# A nanobody against a YCII-related domain: reading the interface edit by edit

The target is a YCII-related domain-containing protein, and the binder is a nanobody (VHH).

Target sequence: MLEDHSTPIITDEYIVQMHARAKPYSLMILKAGEARHQDGAEKILWEHAREIHALRVQGLLSIVCPVSDGSELEGIGIFNASVEEVKTIMDEHPGVNAGIFVYEIHPCRGFPGDSLPEERAT

Starting binder sequence: EVQLVESGGGLVQAGGSLGLSCSASGLIFSLNDMGWYRQAPGKQREFVARILRDGITYYADTVKGRFTISRDNAKNTVYLQMNSLKPEDTAVYYCSSQILGWIDYWGQGTLVTVSS

The predicted pose of the binder on its target:
């Protein structure tokens, strides 16, 4: 039987080297607030989205993923910023101020250079 | 201006079927995730079904297997086929449109009454 050569070999040395390169980031978890589905919120929601994209362009929000499964989980973000910096940003965010969203922030580590690829590797 | 207009609501006997539709204007329909929510008297608006721009669907547990969401991008229309209706399905049904999962637009709602 031929071995499946598409599976990479991950050595202990590789793991140690990758973990040594890990850097601190902040995980933001966005959830539905009490006002999430109030009528007439579209202007505030556009300003919320505008602020999110401003953070992306500034390099502070490295990855953002809206969640679309109908649950109370609305999205996640990986910030290149401290937990306290992200709290300051999010406490002034239009959707949070309006009670449409609530958030959690957690310190995390990540591997610099990780990105969302356009296509699945083959 | 974004407008979502629901139709197809009405009175139906328990066990029956009803089809809802929602016509959208003022938006690029193929870029939006579309969905249905409902609100019964005295209750909060609750999720029913969503169909993403790529065709992936999600359903609330209470309707899974009985309701089917679909879309026709050429007609800028989303549909909700409701089968095996129960009195508990009585509600105003709202069409929703979402850009990037966060920016919601809502229709006016259409009433569905399921009598026992």

Every structure and every binding effect described here is computed; nothing has been measured. Residues are numbered sequentially along each chain, not by an antibody scheme.

## CDR3 position 100 and CDR2 position 58

The first variant carries L100A. L100 sits in the binder's CDR3 and makes only a marginal contact with the target's P66. Taken on its own, L100A appears to disfavor binding, so the starting design remains the current lead. The model cannot place A100 reliably, so its contacts are unknown. The likely cost is lost greasy bulk, since alanine is much smaller than leucine.

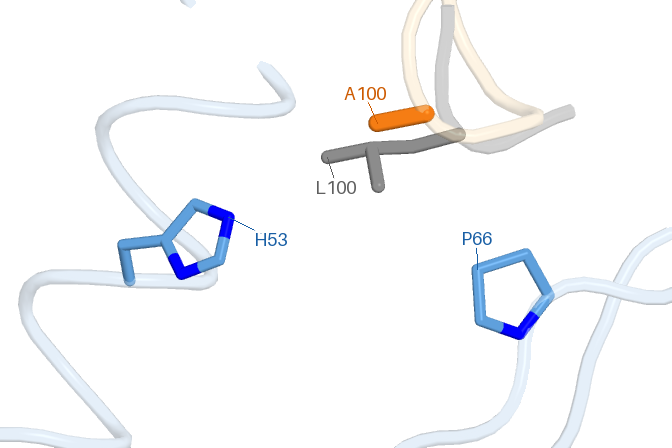
L100A, laid onto the earlier design's pose, near target residues H53 and P66; the old side chain is gray, the new one orange and the target blue. Dashes in these pictures mark polar contacts in a single prediction; a bond that most other predictions lack is treated as absent in the text.

Next comes Y58F, in CDR2. Y58 lies against the target's S68 and D69, and the edit removes only its hydroxyl. It is Y58F whose consequences for binding are reported here: predicted binding holds. A tie does not displace the lead, so Y58 stays. F58 still rests on D69 but no longer on S68. The ring probably matters more here than the hydroxyl.

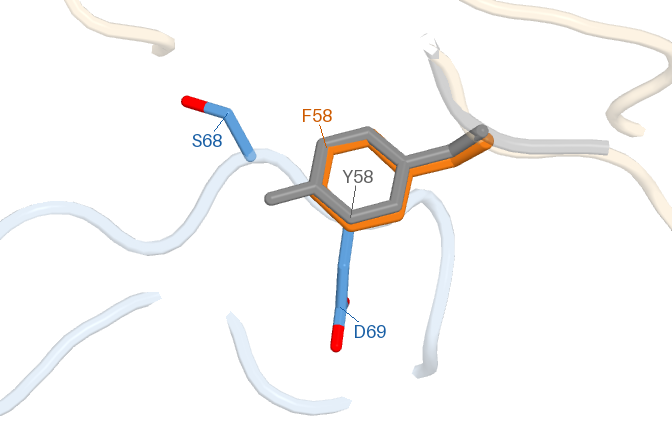
Y58F beside target residues S68 and D69.

## The W102 pocket and the loops around it

This variant combines L52Q, L100W and W102N. In the lead, L52 packs against the target's S68 and L100 grazes P66. W102 fills a pocket lined by L30, H48, I52, V64, P66, E74 and F101, and its side chain hydrogen-bonds to the backbone of E74. According to the prediction, the triple variant binds the target worse than the current lead, and none of its edits is kept. No trustworthy pose emerges for the new residues. Asparagine is too small and polar to replace tryptophan's greasy contacts, which probably hurts, but the three edits cannot be separated.

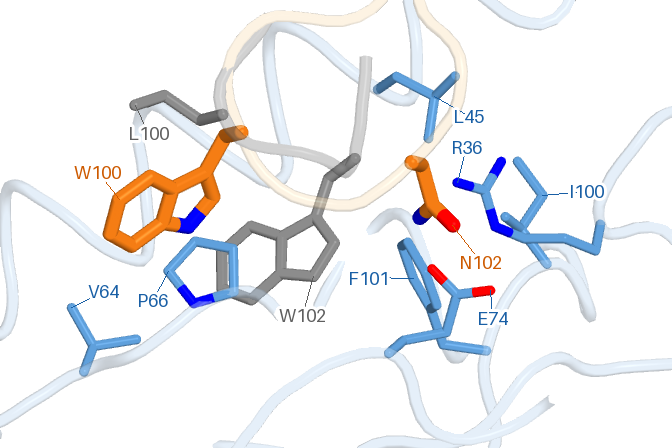
W102N and L100W, laid onto the earlier design's pose, among target residues including V64, P66, E74 and F101.

D33S, Y58W and D104G come together next. D33, in CDR1, just reaches the target's S68; Y58 packs on S68 and D69; D104, in CDR3, forms a salt bridge with the target's R36. The predicted call on the combination is worse, and the lead is unchanged. The new contacts cannot be read with confidence. Glycine has no charge to offer R36, so losing that salt bridge is a plausible cost, though the other two edits may share the blame.

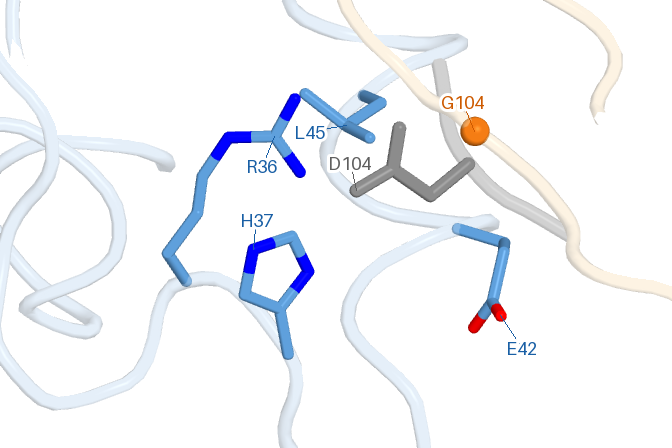
D104G near target residues R36, H37, E42 and L45.

Another triple variant joins L100Q, I103F and Y105V, all in CDR3. L100 has its slight contact with P66, I103 packs on L45, W46 and A49 of the target, and Y105 packs on E42 and hydrogen-bonds to W46. Taken together, these edits appear to disfavor binding, and the lead keeps its original residues. The model offers no dependable placement for any of them. Valine cannot make a side-chain hydrogen bond as tyrosine can, which may contribute, but nothing here isolates it.

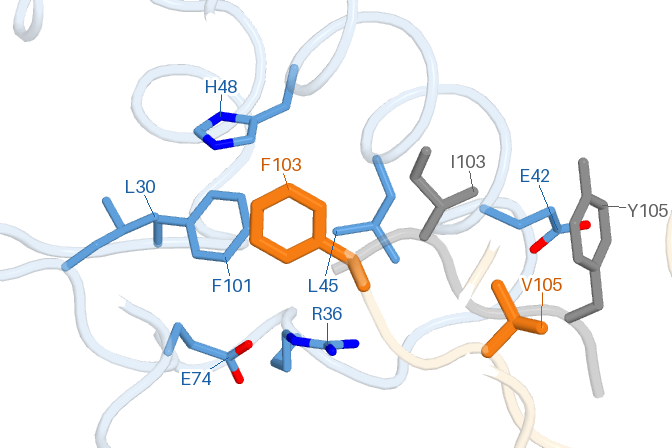
I103F and Y105V near target residues including E42, L45, H48 and F101.

G101Y is a single edit beside W102. G101 has no side chain, and its backbone hydrogen-bonds to the target's R36. It is G101Y whose consequences for binding are reported here: predicted binding worsens, and G101 stays. Where Y101 would settle is unclear. A large side chain where there was none probably crowds this tight stretch of the loop.

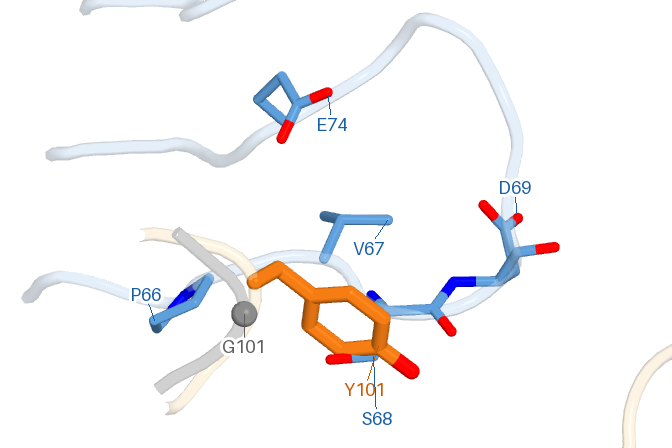
G101Y, laid onto the earlier design's pose, near target residues P66, V67, S68, D69 and E74.

## Facing S68 and P66

D33Q returns to CDR1, where D33 barely meets the target's S68. According to the prediction, the D33Q variant binds the target no differently from the current lead, so D33 is retained. Q33 does gain a hydrogen bond to S68. That extra contact brings no visible benefit, perhaps because a single polar contact at the rim adds little.

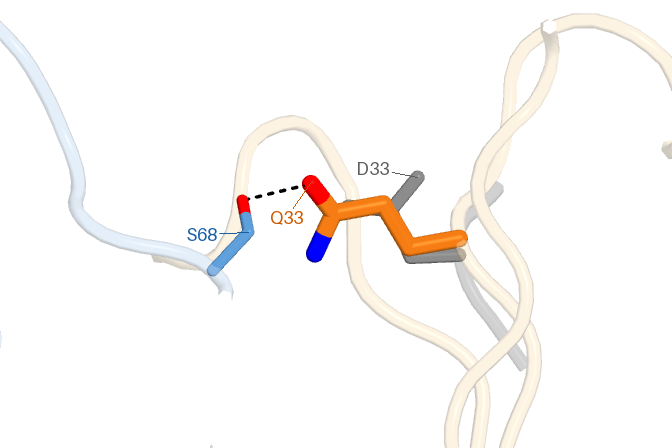
D33Q beside target residue S68.

L100I swaps one greasy side chain for another of equal size but different branching, at the position that only brushes P66. The predicted call is worse, and L100 stays. I100 has no reliable pose. Size and greasiness are both preserved, so neither explains the loss, and the contacts do not settle it.

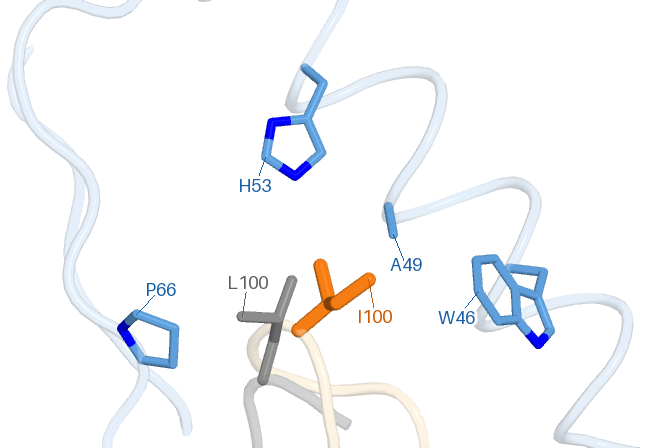
L100I near target residues W46, A49, H53 and P66.

L100R puts a long, positively charged side chain at the same place, where leucine has its faint contact with P66. Taken on its own, L100R appears to disfavor binding, and the lead again keeps leucine. The position of R100 is uncertain. A charge gains little beside a nonpolar residue such as proline, which may be part of the cost.

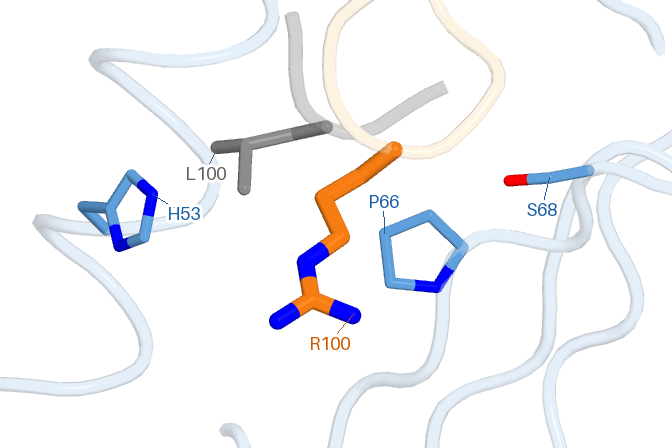
L100R, laid onto the earlier design's pose, near target residues H53, P66 and S68.

## Around R36 and the helix at W46

Q98R sits at the start of CDR3, where Q98 barely touches the target's R36. It is Q98R whose consequences for binding are reported here: predicted binding improves by a large margin. The variant becomes the current lead, and R98 is carried forward. The contacts do not readily explain this. R98 lies close to R36, a like charge that should be unfavorable by itself, while the backbone of W102 gains a hydrogen bond to R36. That new bond may help, but it hardly accounts for so large an effect.

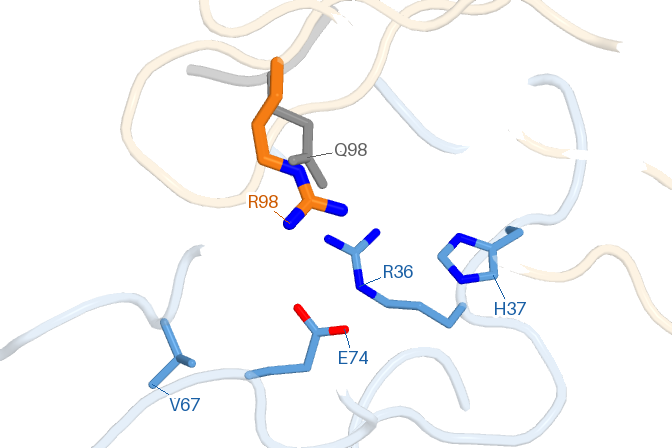
Q98R near target residues R36, H37, V67 and E74.

I103V trims one carbon from a side chain that, in the new lead, packs on the target's L45 and W46. According to the prediction, the I103V variant binds the target no differently from the current lead, and I103 is kept for now. V103 holds the same two contacts. L100 gains packing on A49, while R45 of the binder loses its packing on H37. Valine is probably still greasy enough for this patch.

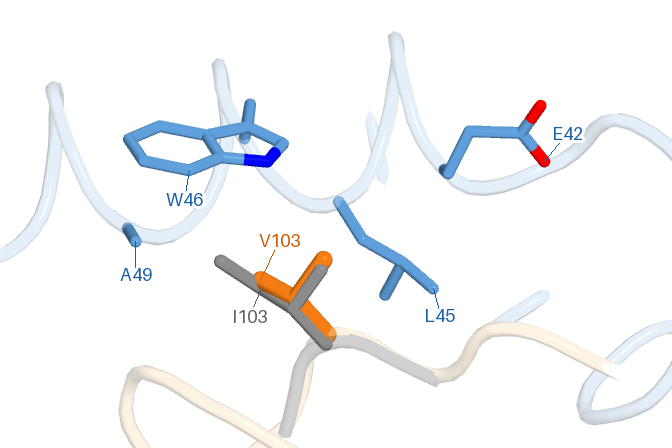
I103V near target residues E42, L45, W46 and A49.

I99V makes the same kind of trim at a CDR3 residue with no steady contact to the target. The predicted call is no difference, and I99 stays. V99 just reaches W46. A small change to a residue that contributes little contact would be expected to matter little.

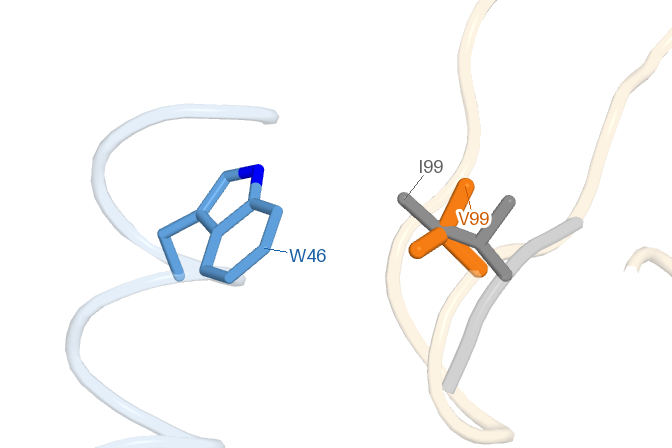
I99V beside target residue W46.

## The aromatic contacts at S68, D69, E42 and W46

Y58R, I99R and Y105M arrive together. Y58 packs on the target's S68 and D69, I99 has no steady contact, and Y105 packs on E42 and hydrogen-bonds to W46. Taken together, they appear to disfavor binding strongly, and none is adopted. No confident contacts can be assigned to the new residues. Two aromatic rings disappear at once, a likely cost, but the variant cannot say which edit does the most damage.

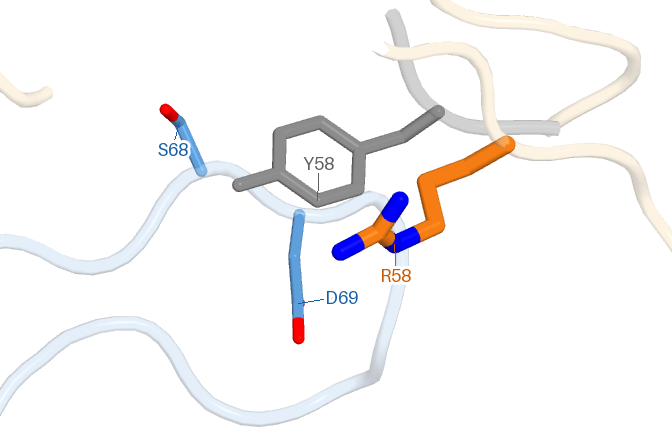
Y58R near target residues S68 and D69.

Y105D tests that tyrosine alone, replacing the ring that packs on E42 and bonds to W46 with a short acid. It is Y105D whose consequences for binding are reported here: predicted binding worsens greatly, and Y105 stays. D105 cannot be placed with confidence. A negative charge near the target's own acidic E42 would probably be repelled.

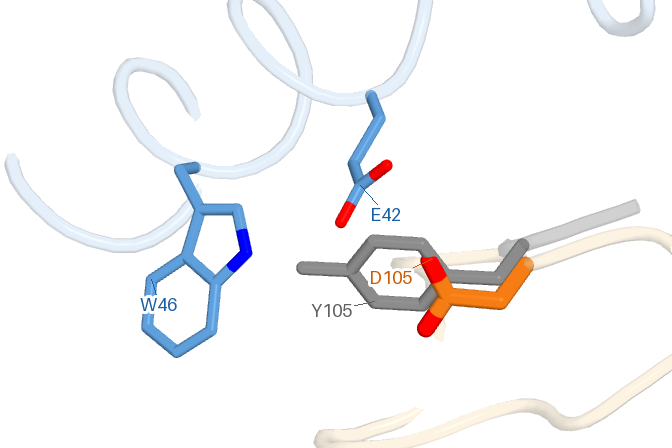
Y105D near target residues E42 and W46.

## CDR2 at the S68 loop

L52F enlarges a CDR2 side chain that packs on the target's S68. According to the prediction, the L52F variant binds the target no differently from the current lead, so L52 remains. F52 still packs on S68. R98 and the backbone of G101 each gain a hydrogen bond to S68, and I103 gains packing on E42, but R45 loses its salt bridge with D39 and its packing on H37, and Y58 leaves S68. These gains and losses may simply offset each other.

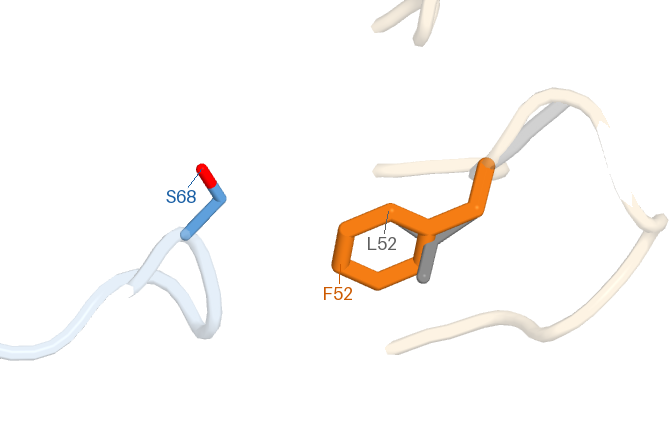
L52F beside target residue S68.

L52N, Y58F and I103V are combined next. L52 packs on S68, Y58 on S68 and D69, and I103 on L45 and W46. The predicted call is better: this variant becomes the current lead, and all three edits are carried forward. N52 has no steady contact, F58 keeps D69, and V103 keeps L45 and W46. R50 now packs on S68, R98 hydrogen-bonds to it, and L100 packs on A49. Perhaps a smaller residue at 52 leaves room for the arginines at S68, but the gain belongs to the set, not to any one edit.

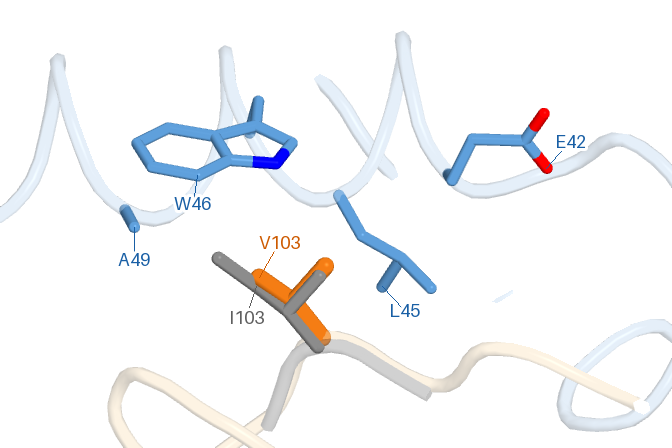
I103V near target residues E42, L45, W46 and A49.

## Position 100 against W46, and position 58 against D69

L100A now returns in a changed setting, where L100 packs on the target's W46 and A49. Taken on its own, L100A appears to favor binding here. It becomes the current lead, and A100 is carried forward. A100 still packs on W46. D33 gains a hydrogen bond to S68, while R98 exchanges its hydrogen bond to S68 for packing. A smaller side chain may let the neighboring loops settle better, though the opposite result in the starting design shows that this depends on the surroundings.

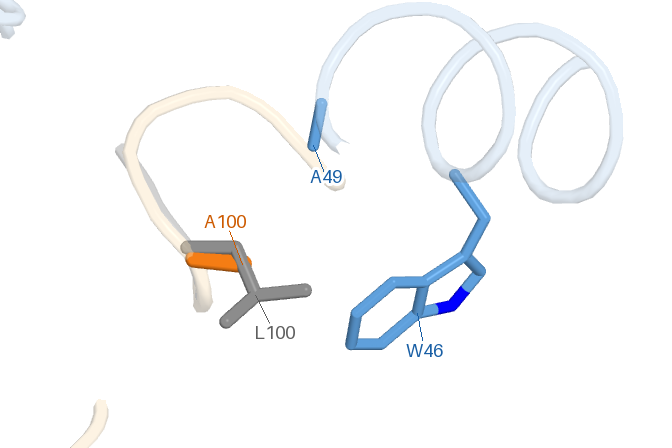
L100A near target residues W46 and A49.

A100W goes the other way, putting a very large ring where A100 packs on W46. It is A100W whose consequences for binding are reported here: predicted binding worsens greatly, and alanine stays. W100 still packs on W46, and the backbone of G101 gains a hydrogen bond to S68. However, D33 loses its hydrogen bond to S68, R98 its packing there, and W102 its packing on E74. The added bulk probably displaces these neighbors.

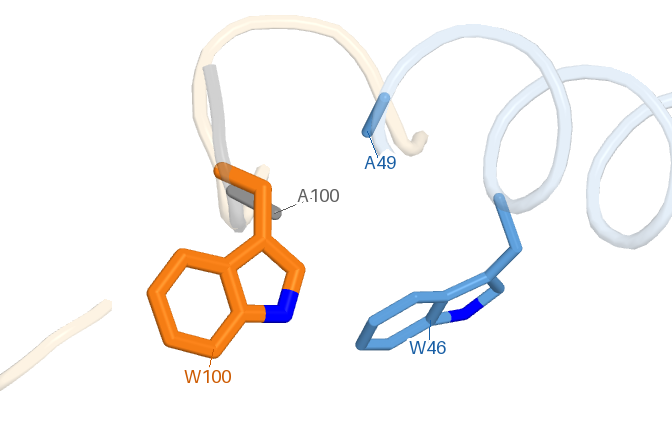
A100W near target residues W46 and A49.

F58L replaces the ring that packs on D69 with a smaller, non-aromatic side chain. According to the prediction, the F58L variant binds the target far worse than the current lead, and F58 is retained. L58 still packs on D69, but D33 loses its hydrogen bond to S68. Leucine lacks the flat aromatic face that tyrosine and phenylalanine share, a likely reason for the loss.

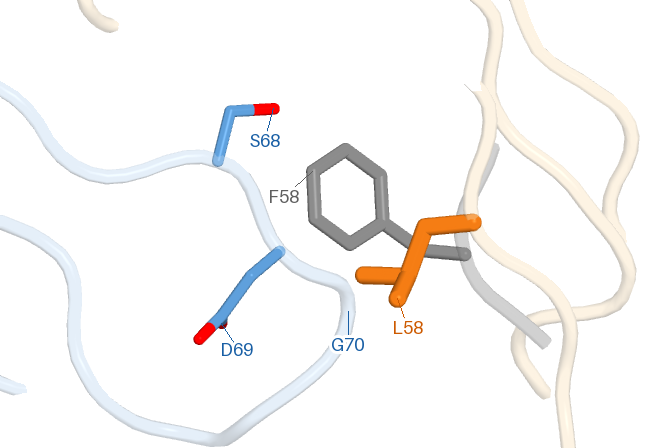
F58L near target residues S68, D69 and G70.

## The best design as a whole

The overall best is the variant carrying Q98R, L52N, Y58F, I103V and L100A, predicted to bind far better than the starting design.

Best binder sequence: EVQLVESGGGLVQAGGSLGLSCSASGLIFSLNDMGWYRQAPGKQREFVARINRDGITFYADTVKGRFTISRDNAKNTVYLQMNSLKPEDTAVYYCSSRIAGWVDYWGQGTLVTVSS

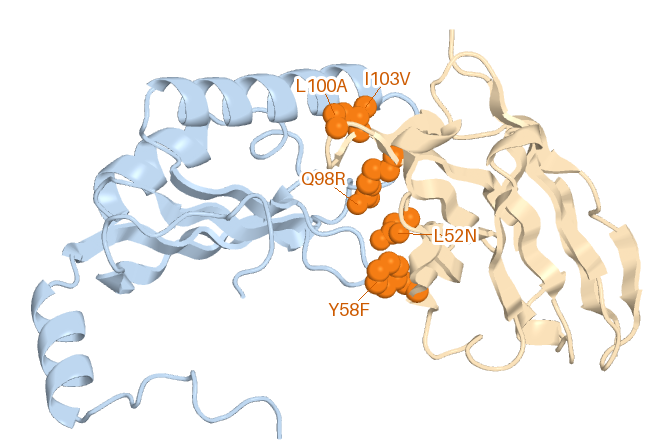
The whole final complex, with the target pale blue, the binder pale orange and the side chains that differ from the start shown as orange spheres.

## What this target wants from a binder

The predictions favor a large aromatic at 102 to fill the pocket between L30 and F101. W102 makes the broadest contact in the best design, although its replacement was tried only alongside other edits. Position 105 favors tyrosine, against E42 and W46; an acid there is predicted to be very costly. Position 58 favors a tyrosine or phenylalanine ring beside D69, and leucine is a poor substitute.

Arginine at 98 brings the largest predicted gain. In the best design it forms a salt bridge with E74 and packs on S68, despite its closeness to R36. D104 pairs with R36 and R45 with D39, so opposite charges are worth keeping at both places, though D104 was changed only in company and R45 never.

Position 103 needs a modest greasy side chain against L45 and W46, and valine serves as well as isoleucine. Position 101 favors glycine over a bulky tyrosine. Position 100 depends on context: leucine is preferred in the starting design, alanine once the other edits are in place, and tryptophan is strongly disfavored there. Position 52 looks more forgiving, since phenylalanine is neutral and asparagine belongs to an improved set, but glutamine appears only in a worse one. At 33, either aspartate or glutamine can reach S68.

Above all, the predictions favor protecting the aromatic anchors, matching charges to the target's and avoiding bulk in the tight turn at 100 and 101.